The target was a cupin domain-containing protein from an Armatimonadota bacterium.

Target sequence: MRKITLSELPESALPAETGTVLRRFTGGENLTLARITFAAGSVLPGHAHVNEQFTVVLEGTLRFVGKDGETTDVHAGEVMHLPPHVFHGATALTDATVLDVFAPVRADWGTPQAG

Starting nanobody, numbered sequentially like the target: QVQLQESGGGLVQAGGSLRLSCAASERTFSIQIMGWFRQGPGKEREFAAAIGLYEDMTYYADSVKGRFTISRDNDKNTVYLQMNSLKPDDTAVYYCAASWYDDLREFTKEEFLDYWGQGTQVTVSS

In silico complex, binder last:
């Protein structure tokens, strides 16, 4: 078993349509865990992936946007469940901090460096 | 709705080079991956090359690796395929494709592709 300190992981930007979205992540054999921070007004464009995703909002409010433009606002203490293949984008209505969990691992993100 | 338009196909002698282009009708950040498939005479359509939003996110089929180079100009919504050292076996209809999926390995699977062009013919003579 191994303790991981999220704040020591490398930070990188996600491709945002507007604003700033920053990612720190770590992965095991089956899961990827990421802390994502959003500057208020930031927009992640809609996308899809085979990975099932849970997004736990730790601070602020994130507006999820579906394929047909439908929106769901997720507040601190709430969780968005994104089944595999589901198209989703996100707009930060405030500064926001979330924890994303993916299964299987986001192998496309590569191996995180231990801090 | 996004439409993809290929250009640059034609007839070329073996050992020659050709550059394909594919333009998307509008810019959208939801097109995460663009790339190329090809279908030779009497063959199934096969993956050739893909590129993501970042310049170093490229993936190639083994059959074209080292000879083909994919590139992307996001300001022009255009992807390019530089084909060098062409062989008769490279003769095919080349299809541009695009995806909302953000993993390059998913692009090799046609069921995850969201947009297709009409194709451009490349013919390599001996």
């Amino acid at each position: 078993m191994r303790k991981i300190t999220l704040s020591e992981l490398p930070e990188s930007a996600l491709p945002a349509e507007t604003g700033t979205v920053l990612r720190r992540f770590t992965g095991g054999e089956n899961l990827t865990l990421a802390r994502i921070t959003f500057a208020a007004g930031s927009v992640l464009p809609g996308h899809a992936h085979v990975n099932e995703q849970f997004t736990v909002v730790l601070e602020g409010t994130l507006r999820f946007v579906g394929k047909d433009g439908e929106t769901t606002d997720v507040h601190a203490g709430e969780v968005m469940h994104l089944p595999p293949h589901v198209f989703h984008g996100a707009t930060a209505l405030t500064d926001a901090t979330v924890l994303d969990v993916f299964a299987p691992v986001r192998a496309d993100w590569g191996t995180p460096q231990a801090g | 709705q996004v439409q993809l338009q290929e250009s640059g196909g034609g007839l070329v002698q073996a050992g020659g080079s050709l550059r394909l282009s594919c333009a998307a009708s509008e810019r959208t950040f939801s097109i995460q991956i663009m790339g190329w498939f090809r279908q030779g005479p009497g063959k199934e359509r096969e993956f050739a090359a893909a590129i993501g939003l970042y310049e170093d996110m490229t993936y190639y089929a083994d059959s074209v690796k080292g000879r083909f180079t994919i590139s992307r100009d996001n300001d022009k919504n255009t992807v390019y395929l530089q084909m060098n050292s062409l062989k008769p076996d490279d003769t095919a209809v080349y299809y541009c494709a695009a995806s909302w999926y953000d993993d390059l390995r998913e692009f090799t699977k046609e069921e995850f592709l969201d947009y297709w062009g009409q194709g451009t013919q490349v013919t390599v003579s001996s």

All structures and binding effects here were computational predictions, not experimental measurements.

In trial 1, D56P/M57L/D103S appeared to improve predicted binding. The binder's D103, in CDR3, had rested against the target's D108, placing like charges together. Serine kept the contact without the charge, and the binder's D102 gained contact with the target's H49. Reduced repulsion was a plausible cause, though the two CDR2 mutations, neither in steady contact with the target, may have contributed. This design became the current lead.

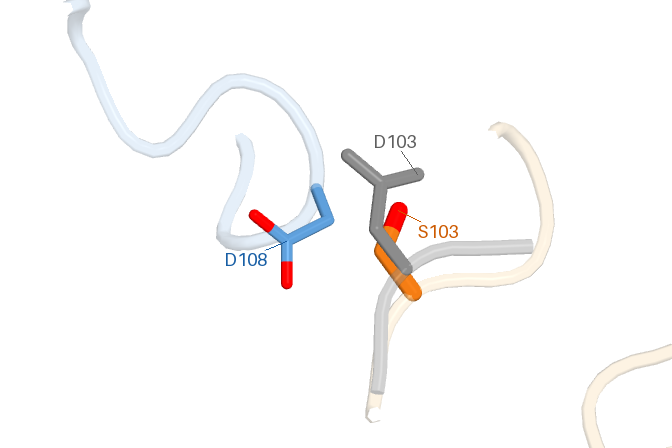
D103S beside the target's D108, with the old side chain in gray, the new one in orange and target residues in blue. Here and below, any dashes link polar atoms that lie close in one sampled model; only those that persist from model to model count as bonds in the text.

Trial 2's variant, F29Y/Y54G/S103T, was predicted to lower affinity. In CDR1, Y29 reached the target's P45 as well as E17, and T103 stayed against the target's D108. But glycine removed the CDR2 ring that had rested on the target's P15, and the binder's D102 lost its H49 contact. Aromatic rings stack well against proline, so losing Y54 may have mattered.

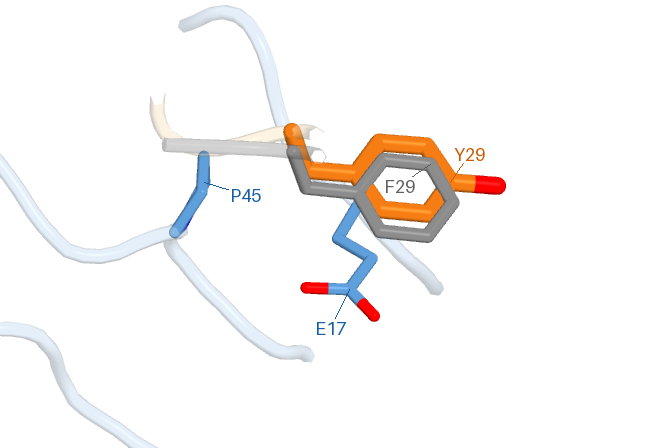
F29Y with the target's E17 and P45.

For trial 3, Y54I/D102V, the prediction was a major setback, with no reliable binding pose. In the current lead, the binder's D102 formed a salt bridge with the target's R106 and a backbone hydrogen bond with A48, and touched H47 and H49. Valine could not supply that charge, although the loss of the ring at 54 could also have been responsible.

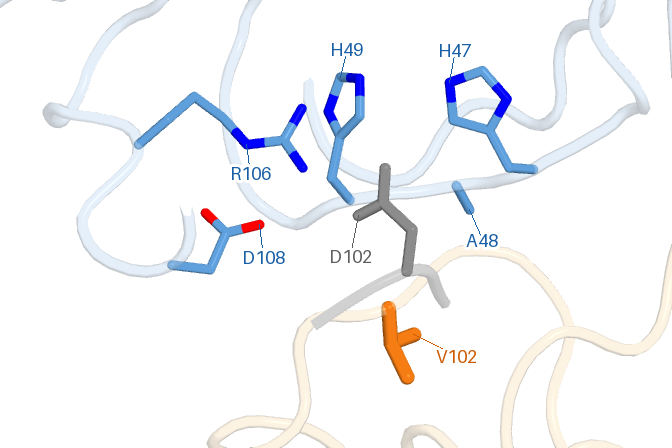
D102V, laid onto the earlier design's pose, with the target's H47, A48, H49, R106 and D108.

In trial 4, F29I/D102I appeared to impair modelled binding severely, and again the binder could not be placed with confidence. Its F29 had lain against the target's E17, but this time Y54 was intact. The shared feature with trial 3 was a branched, hydrophobic replacement for D102, suggesting that the salt bridge mattered.

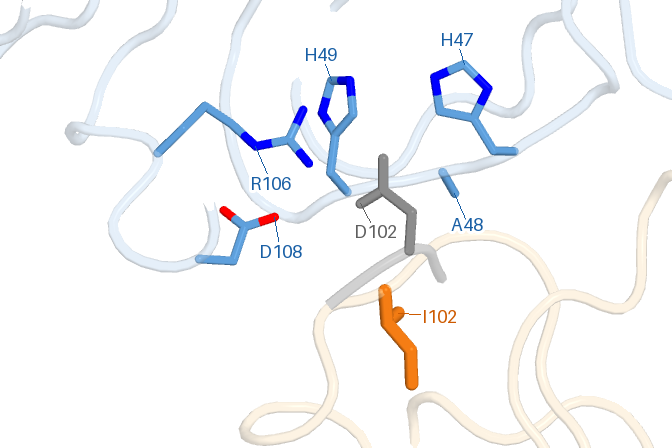
D102I, laid onto the earlier design's pose, with the target's H47, A48, H49, R106 and D108.

Trial 5's variant, F112Y/L113I, was predicted to enhance affinity. In CDR3, tyrosine kept phenylalanine's contacts with the target's V50 and H85 while adding a hydroxyl, and position 113 had no lasting contact before or after. The contacts did not explain the gain. Both mutations were carried into the current lead.

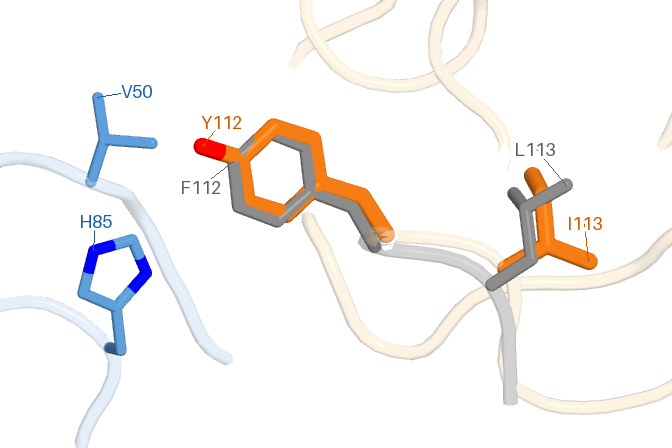
F112Y/L113I with the target's V50 and H85.

Trial 6, F29Y/S30T/Y112M, was a large computed setback. The binder's S30 had hydrogen-bonded to the backbone of the target's G46, whereas threonine kept only the contact with F87. Y29 held the target's E17 but lost P45, and flexible M112 only grazed the V50 and H85 surface that the ring had covered. Any of these losses could have contributed.

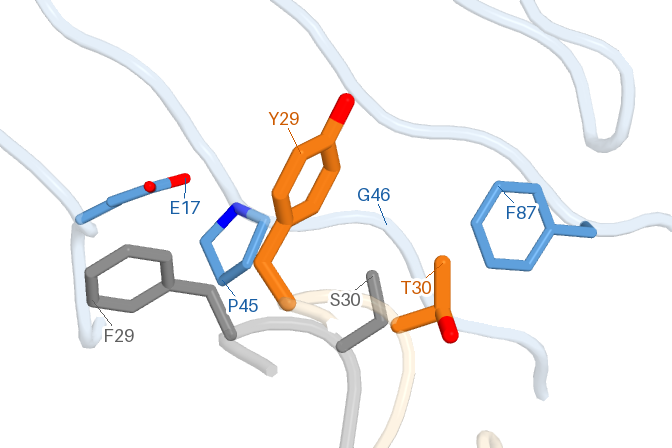
S30T and F29Y with the target's E17, P45, G46 and F87.

In trial 7, G52H/E106P appeared to weaken predicted binding. The binder's P106 touched the target's V50 as glutamate had, and position 52 in CDR2 still made no steady contact. Elsewhere, the binder's Q32 lost contact with the target's H47. Replacing glycine or introducing proline restricts a backbone, so a loop may have shifted.

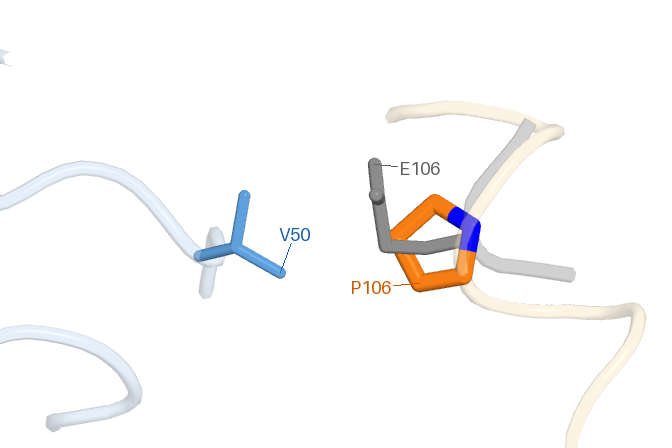
E106P beside the target's V50.

Trial 8's variant, Y54R/Y112W, was predicted to lower affinity sharply. Yet R54 kept the contact with the target's P15, hydrogen-bonded to its backbone and reached P45. W112 stayed on the target's V50 and H85, and the binder's D102 gained a hydrogen bond to H47. These contacts did not account for the drop; arginine's flexibility or tryptophan's bulk may have carried a cost.

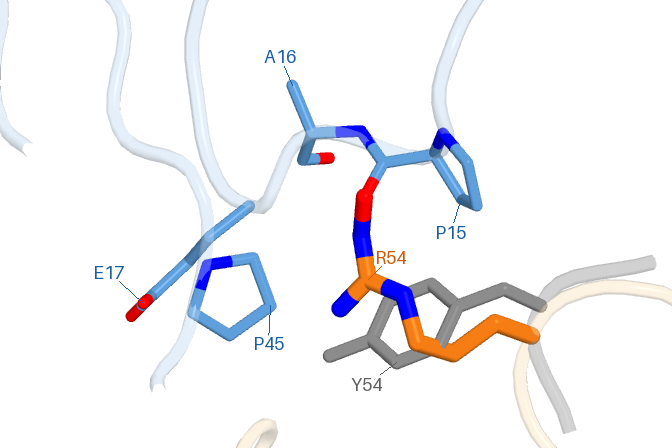
Y54R with the target's P15, A16, E17 and P45.

For trial 9, Y54K/Y101L/S103D, the computed result was a major setback, with no dependable pose. The binder's Y101 had lain along the target's A48 and H49 and hydrogen-bonded to H85, a bond that leucine's side chain could not make. The variant also removed the ring beside the target's P15 and restored the negative charge near D108, leaving several possible causes.

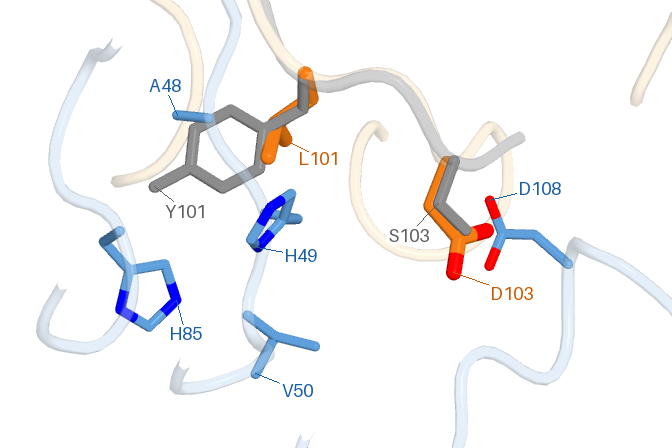
Y101L and S103D with the target's A48, H49, V50, H85 and D108.

In trial 10, D102E/S103Y/E106Q appeared to damage predicted binding badly, and no convincing complex emerged. Glutamate kept the charge that had paired with the target's R106 but lengthened the side chain, hinting that reach mattered too. However, the variant also put a bulky ring where serine had met the target's D108 and neutralized the residue beside V50.

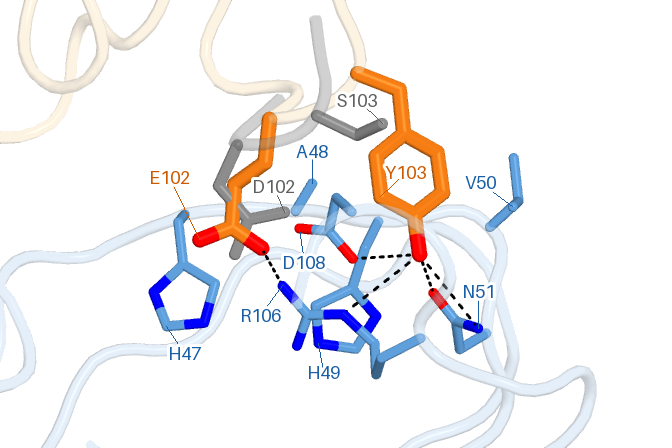
D102E and S103Y with the target's H47, A48, H49, V50, N51, R106 and D108.

Trial 11's variant, Y54I/W100V/Y101K, was predicted to reduce affinity greatly and had no trustworthy pose. The binder's W100 had leaned on the target's K67 and F87 while its backbone hydrogen-bonded to A48. Valine offered far less surface, and lysine lacked the ring that Y101 had set against the target's H49. With Y54 also gone, the combined loss of aromatic packing was a likely explanation.

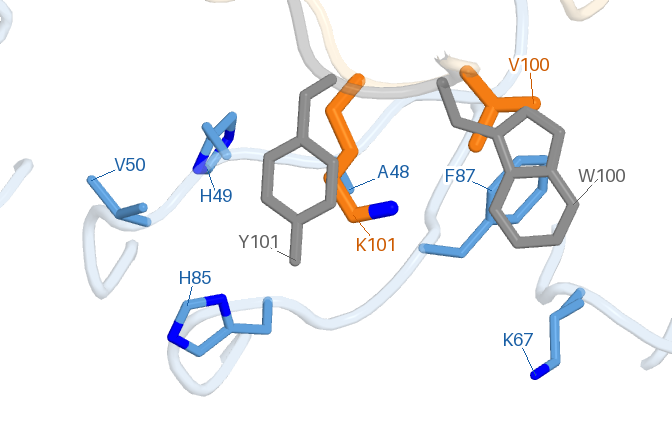
W100V and Y101K, laid onto the earlier design's pose, with the target's A48, H49, V50, K67, H85 and F87.

Trial 12, T28N/I33V/L53W, was a predicted improvement. None of these CDR1 and CDR2 positions touched the target consistently in either design, so contacts gave no explanation. Each lay next to a contacting binder residue (F29, Q32 and Y54), and they may have helped shape the loops. All three joined the current lead.

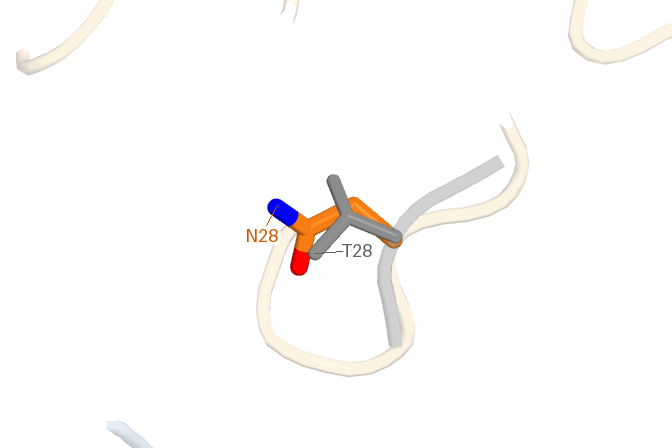
T28N, with no target residue close enough to be drawn.

In trial 13, F29R/S103Y appeared to impair modelled binding severely. R29 formed a salt bridge with the target's E17 but gave up P45. Y103 kept the target's D108, reached V50 and R106, and hydrogen-bonded to N51 and R106, while the binder's D102 gained a hydrogen bond to H47. The new bonds did not translate into a gain, perhaps because exposed polar groups are already well satisfied by water.

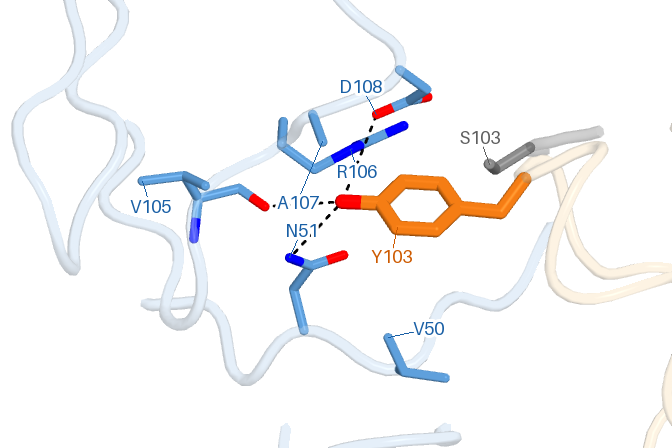
S103Y with the target's V50, N51, V105, R106, A107 and D108.

Trial 14's variant, F29K/S30L/Q32Y, was predicted to lower affinity. K29 likewise traded the target's P45 for a salt bridge with E17, and L30 kept F87 but lost the G46 hydrogen bond. Y32 touched the target's P45 as well as H47, and the binder's E55 and D102 picked up P15 and H47, respectively. The losses at 29 and 30 may have outweighed these additions.

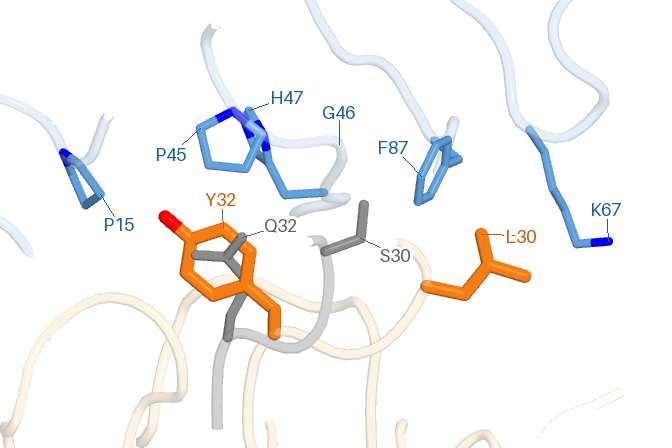
Q32Y and S30L with the target's P15, P45, G46, H47, K67 and F87.

For trial 15, S30Q/Y54E/S103N, the prediction was a large setback. Q30 still touched the target's G46 and F87, but without serine's hydrogen bond. E54 and N103 kept their respective contacts with the target's P15 and D108, and the binder's E106 gained a hydrogen bond to the backbone of V50. The missing G46 bond and the swap of a ring for a charge beside proline were plausible causes.

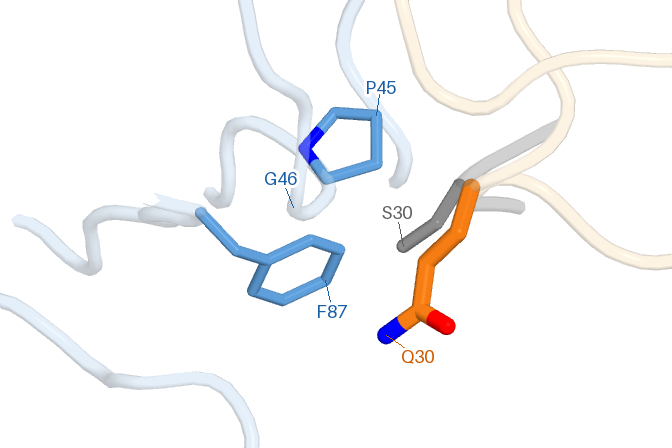
S30Q with the target's P45, G46 and F87.

The best design overall came from trial 12 and combined T28N/I33V/L53W/D56P/M57L/D103S/F112Y/L113I. It was predicted to bind far better than the starting nanobody, with a confidently modelled interface.

Final sequence: QVQLQESGGGLVQAGGSLRLSCAASERNFSIQVMGWFRQGPGKEREFAAAIGWYEPLTYYADSVKGRFTISRDNDKNTVYLQMNSLKPDDTAVYYCAASWYDSLREFTKEEYIDYWGQGTQVTVSS

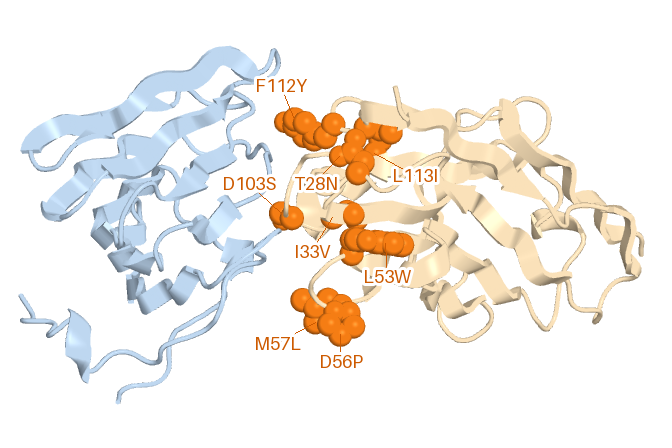
The whole final complex, with the target in pale blue, the binder in pale orange and side chains that differ from the start as orange spheres.

Every trial combined mutations, so preferences at single positions remained inferences. The predictions favored a CDR3 anchored to the target's A48 by backbone hydrogen bonds from W100 and D102. They favored a large aromatic at binder position 100 against the target's K67 and F87, a tyrosine at 101 bonding to H85, and aspartate at 102 pairing with R106. Small, neutral serine suited position 103 beside the target's D108. Glutamate was retained at 106 against the target's V50, and tyrosine suited 112 against V50 and H85.

In CDR1 and CDR2, the predictions favored phenylalanine at 29 against the target's E17 and P45, serine at 30 bonding to G46, glutamine at 32 beside H47, and tyrosine at 54 on P15. They argued against replacing D102, enlarging S30, putting charge or bulk at 103, or trading the contacting rings for smaller or charged side chains. Extra hydrogen bonds and salt bridges did not ensure better predicted binding, and the gains came from designs that kept the existing anchors while changing residues around them.